# Design review: a minibinder for a PRC-barrel protein

The target is a PRC-barrel domain-containing protein from Nitrososphaerota, possibly represented here by a single domain. Its site spans a helical stretch near the N-terminus, strands and neighboring loops, and mixes hydrophobic side chains with arginines and aspartates.

Target sequence: MDPEQLLFERDRLMNRRVISSDLHEIGNIIAVDEDSLIILRDAENQYRIPKSRARAFIDNDLLVDFRLNDLLLIELASLSYVL

Starting binder, 94 residues: PTLEEYIEQATEEFEEFQEDMVELFEEIEDELDEENFLEAELLFEVIGELSEEYYEEILTAEDAEEAQEAFEIFEEYIATFYSAIDKILEREFQ

Folding the sequences together gives this model.
């Protein structure tokens, strides 16, 4: 069993606040797919990011490895891999 | 503060923080259950990498304003590390 897979299971991820690598709040996780997280930001905007960008928990928050200003770029790069 | 003052302080704090991380890891490595230890190990790895990244941004800043921006994040990672480790330990001994 992969220890990282155990830590990043759906039950541990749901509803967590997501923090960027420059320590800004991105939003909250509202859905978890096999390879992706869906984050709700500002109660209106949803972003799909790869689970592989999640690195650690800090208290109840999930730290990802990209800066807030790169959020849209990370989402677009993720879509390119699917195509 | 001047650019040189930011660099001097960041260097002193980073060296102290690196020593503290090593000492703390050695103290807790056998104290935590598997799940809490894995959480702590990931925290050590990620905070070590990111604090060093922002430390390097301080060292290479062009002026005091750029250094201040990186320094604030660097300081917050150090504080966040201690707070997060304390929370893991509270869970273990509660």
């Amino acid at each position: 069993m992969d220890p990282e897979q155990l830590l990043f299971e759906r039950d541990r991820l749901m509803n967590r606040r997501v923090i960027s690598s420059d320590l800004h709040e991105i939003g909250n996780i509202i859905a978890v797919d096999e390879d992706s997280l869906i984050i709700l930001r500002d109660a209106e905007n949803q972003y799909r990011i790869p689970k592989s960008r999640a690195r650690a928990f800090i208290d109840n928050d999930l730290l990802v490895d990209f800066r807030l200003n790169d959020l849209l770029l990370i989402e677009l790069a993720s879509l390119s891999y699917v195509l | 503060p001047t650019l040189e003052e930011y660099i001097e302080q960041a260097t002193e704090e980073f060296e102290e923080f690196q020593e503290d991380m090593v000492e703390l890891f050695e103290e807790i490595e056998d104290e935590l259950d598997e799940e809490n230890f894995l959480e702590a190990e990931l925290l050590f790895e990620v905070i070590g990498e990111l604090s060093e990244e922002y430390y390097e941004e301080i060292l290479t800043a062009e002026d005091a304003e750029e250094a201040q921006e990186a320094f604030e994040i660097f300081e917050e990672y150090i504080a966040t590390f201690y707070s997060a480790i304390d929370k893991i330990l509270e869970r273990e001994f509660q």

Binder helix 2 runs from target P3, L7 and R12 past target R55 to target R67, while helix 3 meets target S21 to L23, I58 and D59. Residues not marked as the target's belong to the binder. Each mutant is made from, and compared with, the best design so far, called the parent. All structures and binding effects here are computed predictions rather than experimental measurements.

## Helices 2 and 3 across the site

The first mutant combines V46->S and A84->H. V46 rests against target R55 and A56, and A84 grazes target D59. When modeled, the pair appears to impair binding. No reliable pose emerges, so either the loss of nonpolar packing at 46 or the added bulk at 84 could be responsible.

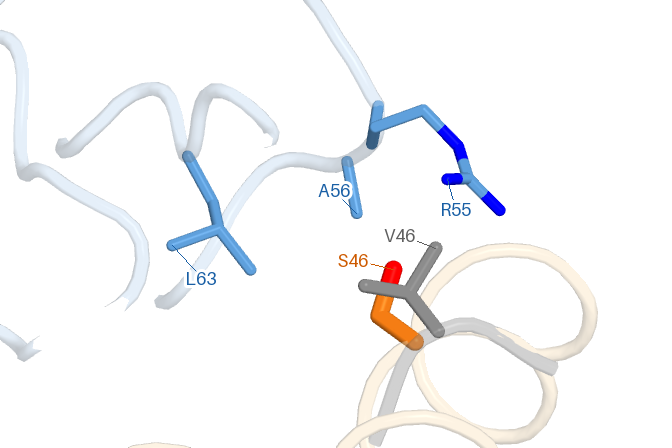
V46->S laid onto the parent's pose, with the old side chain gray, the new one orange and target R55, A56 and L63 blue. The close-ups each come from a single predicted structure, whose polar contacts are dashed; the text counts only contacts that most of the models share.

Next come V46->I, beside target R55 and A56, and E53->F and E57->F, which replace glutamates paired with target R67. In predicted binding, this is a step backward. The binder's placement is uncertain, but phenylalanine cannot keep those salt bridges, and isoleucine may crowd the target strand.

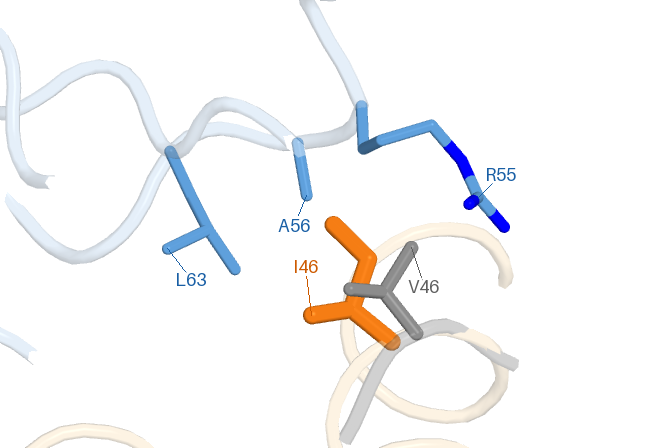
V46->I overlaid on the parent's pose, with target R55, A56 and L63.

Y54 hydrogen-bonds to the target's S21 backbone and to its R67, and lies against target D22 and R67. If we introduce Y54->K along with A84->V, near target D59, the prediction is looser binding. No dependable contacts are available, though a lysine beside an arginine is plausibly repelled.

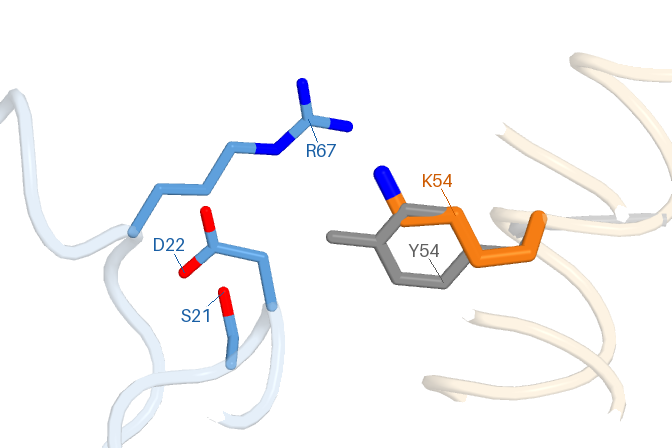
Y54->K superimposed on the parent's pose, with target S21, D22 and R67.

L42->F, E76->D and S83->V alter residues that meet target L7, L23 and, faintly, D59, respectively. Modeled together, they appear to weaken binding. The complex is not clearly resolved, leaving open whether the larger ring, the shorter acid or the lost hydroxyl matters.

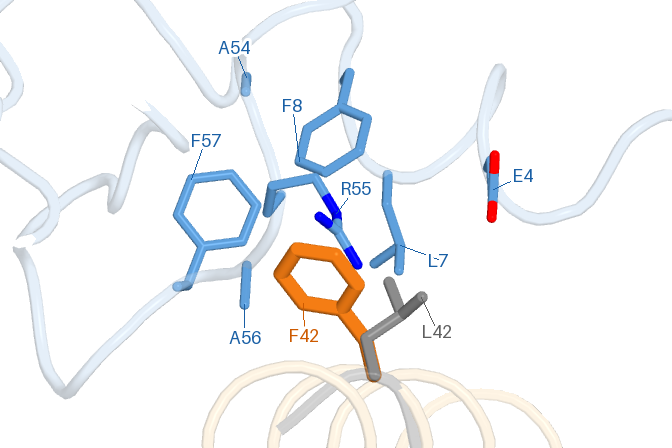
L42->F on the parent's pose, among target E4, L7, F8, A54, R55, A56 and F57.

E35->K, E57->Q and E76->L replace the salt-bridge partners of target R12 and R67 and a neighbor of target L23. For binding, the computed result falls below the parent. There is no trustworthy pose, but making the binder less negative may be costly against these arginines.

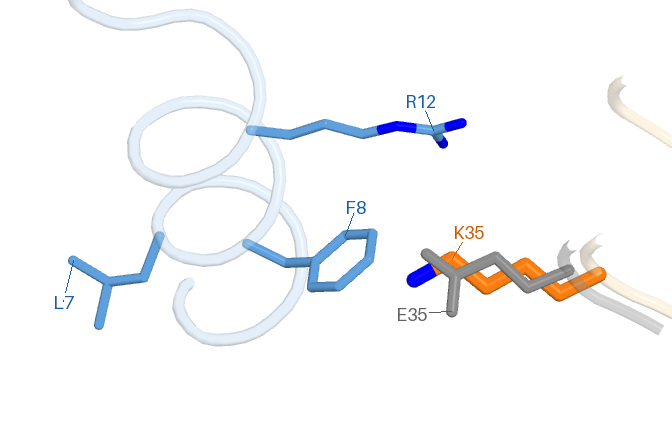
E35->K with target L7, F8 and R12.

If we introduce Y54->H alone, replacing the tyrosine that engages target S21, D22 and R67, predicted binding holds about steady, and the parent stays. Histidine only brushes target S21 and R67. The contacts do not explain why this costs so little; perhaps the tyrosine's hydrogen bonds are dispensable while a ring remains.

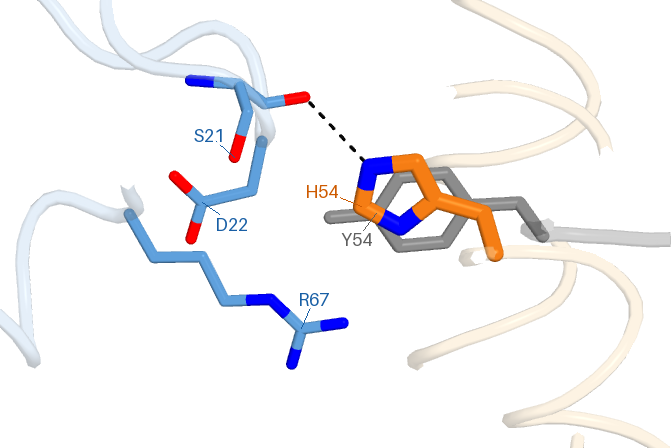
Y54->H with target S21, D22 and R67.

E39->H, E53->D and K87->H change a light contact with target L7, a salt bridge to target R67 and packing against target D59. In the model, the combination appears to impair binding. Without a settled pose, poorer charge pairing from the shortened acid or the lost lysine is only a guess.

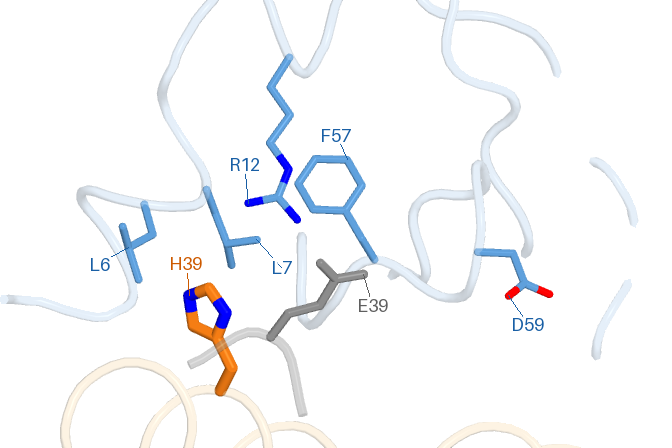
E39->H with target L6, L7, R12, F57 and D59.

## The target's N-terminal helix and adjoining strand

E35->L removes the salt bridge to target R12, and V46->A trims the side chain against target R55 and A56. In predicted binding, this is a large improvement, and the mutant becomes the parent. L35 skims target L6, L7 and R12, while A46 still meets target R55. Nearby, E39 now packs against target L7 and F57, and L42 reaches target F8. Alanine may let helix 2 settle closer, and leucine may suit the hydrophobic surroundings, but neither can be credited alone.

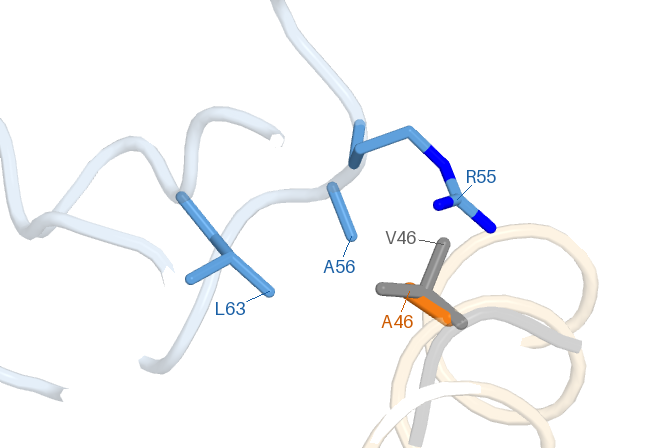
V46->A with target R55, A56 and L63.

L38 sits against target P3 and L7 in this parent. If we introduce L38->W, the model gives much looser binding. It finds no convincing pose, which suggests that an indole is too large for the space against the target's helix.

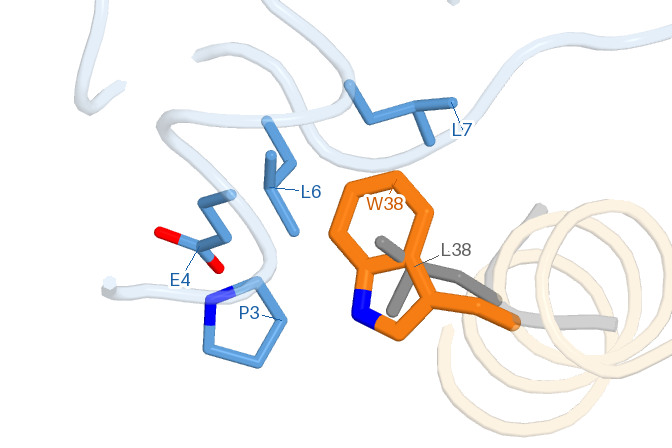
L38->W laid onto the parent's pose, with target P3, E4, L6 and L7.

## Helix 3 opposite target I58

What is modeled next is T80->M, at a threonine that contacts target I58, and it appears to enhance binding. The substitution is carried forward. Methionine keeps that contact and also reaches target L23, so its long, flexible, nonpolar side chain probably helps by spanning these hydrophobic residues.

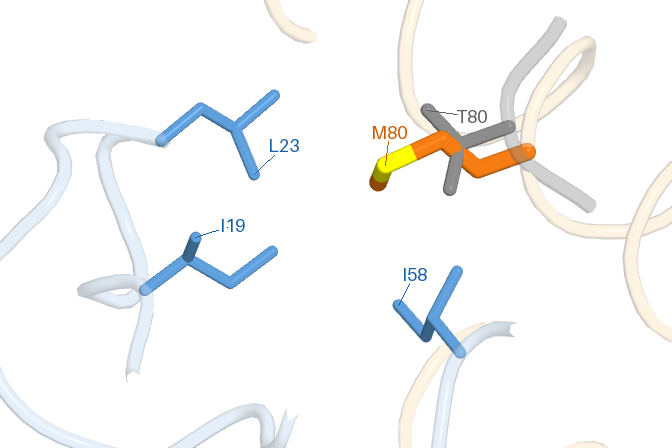
T80->M with target I19, L23 and I58.

## Helix 2 along target R55 and R67

L38->F, E39->W and A46->W put aromatic rings at positions facing target P3 and L7, target F57 and target R55, respectively. For predicted binding, this is a long step backward. No reliable pose results; the combined bulk likely holds helix 2 off the surface.

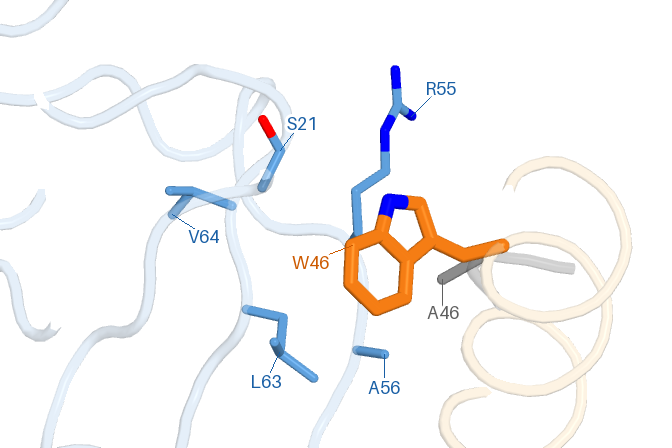
A46->W with target S21, R55, A56, L63 and V64.

V22->P changes a helix 1 residue with no lasting target contact, and Y54->D removes the ring beside target S21, D22 and R67. With both introduced, binding is expected to be far looser. The bound arrangement is uncertain. Proline may disrupt helix 1, and aspartate may be repelled by target D22.

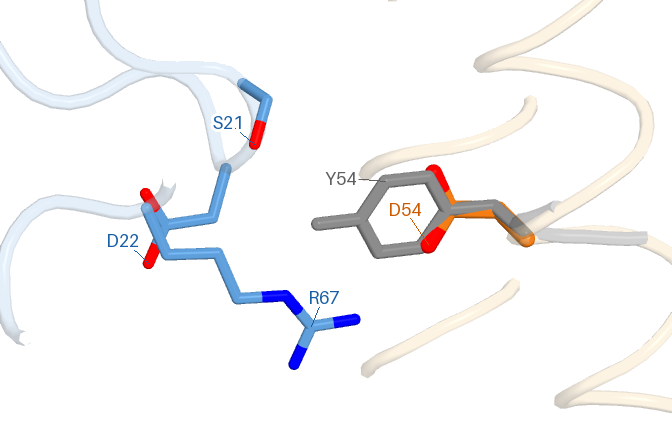
Y54->D overlaid on the parent's pose, with target S21, D22 and R67.

A46->W is then modeled alone, at the alanine against target R55, and it appears to impair binding severely. Tryptophan still touches that arginine, but E49 loses its salt bridge to it, while E53 gains one to target R67. Bulk here seems to disturb how helix 2 sits, and the new pairing does not compensate.

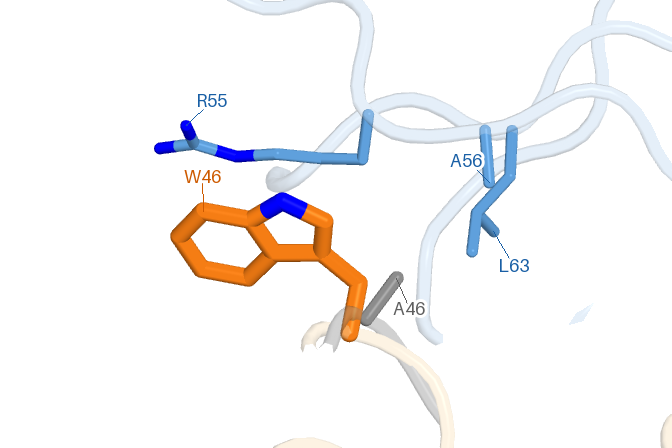
A46->W with target R55, A56 and L63.

E45->D shortens an acid that only grazes target R55, and Y54->D again replaces the tyrosine at target S21, D22 and R67. In computed binding, the pair is a setback. D45 makes a backbone hydrogen bond with target R55, and D54 has no stable contact. L50, E57 and I73 lose their hold on target L63, R67 and D22, respectively, while E34 and L35 gain target P3 and L38 gains target E4. The binder may be tipping toward the target's N-terminus as the region around position 54 lets go.

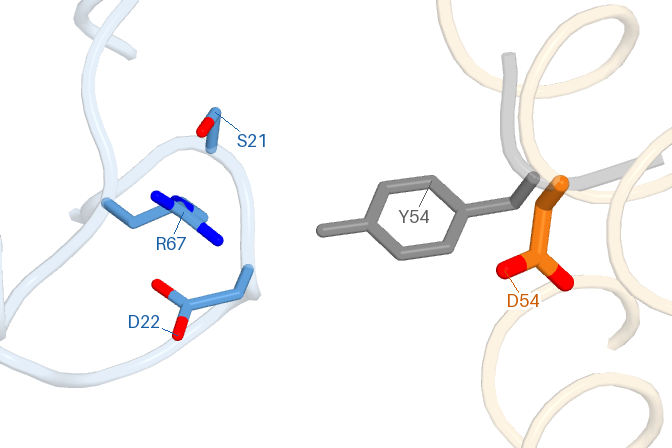
Y54->D with target S21, D22 and R67.

If we introduce A46->D, placing an acid where alanine meets target R55, predicted binding is much looser. No credible pose is found. Although an arginine is close, the likely problem is the cost of stripping water from a carboxylate in a tightly packed spot.

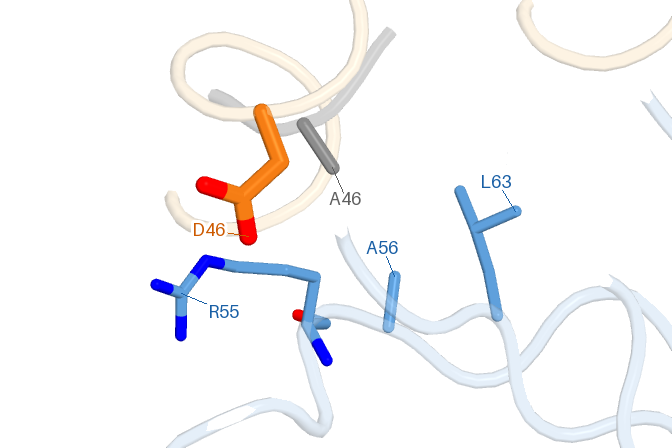
A46->D with target R55, A56 and L63.

E45->D, at the fringe of target R55, now comes with T60->S and A70->S, at positions lacking steady target contact. As modeled, the set appears to enhance binding, and it is kept. D45 forms a salt bridge with target R55, while neither serine engages the target. The shorter acid may be better placed for the arginine, although indirect effects of the serines cannot be excluded.

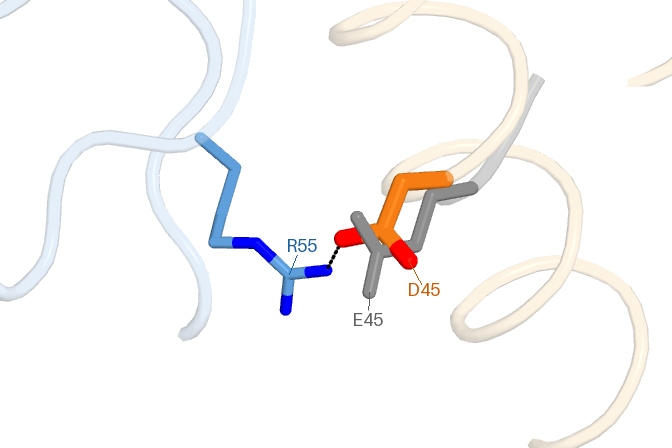
E45->D with target R55.

## The whole interface

This last mutant is the best design overall, with far better predicted binding than the start and a confidently modeled interface. It carries E35->L, E45->D, V46->A, T60->S, A70->S and T80->M.

Final sequence: PTLEEYIEQATEEFEEFQEDMVELFEEIEDELDELNFLEAELLFDAIGELSEEYYEEILSAEDAEEAQESFEIFEEYIAMFYSAIDKILEREFQ

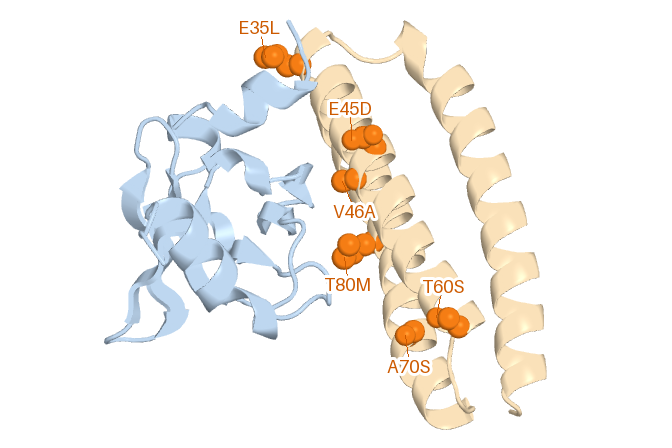
The final complex, with the target pale blue, the binder pale orange and side chains that differ from the start as orange spheres.

The predictions favor a helix 2 that lies close against the target. L38 and L42 cover the hydrophobic patch around target P3, L6 and L7, and L42 and E39 meet target F57. Leucine at 35 is favored in company with alanine at 46. Position 46 seems to need a side chain that is both small and nonpolar: tryptophan and aspartate are each strongly disfavored, while serine and isoleucine lose only as parts of combinations.

Acids are favored where they can pair with the target's arginines, D45 and E49 with target R55 and E57 with target R67. Not every salt bridge is needed, since the best design lacks those first made by E35 and E53. Y54 and Y77 hydrogen-bond to the backbone of target S21, though histidine serves about as well at 54 and position 77 is never varied. On helix 3, I73, E76 and Y77 gather around target L23, and a long nonpolar residue at 80 links it to target I58.

The predictions argue against tryptophan at 38, and against bulk or an acid at 46. With less certainty, because the evidence comes from combined substitutions, they also argue against lysine or aspartate at 54, proline within helix 1 and removing the acids that face target R67.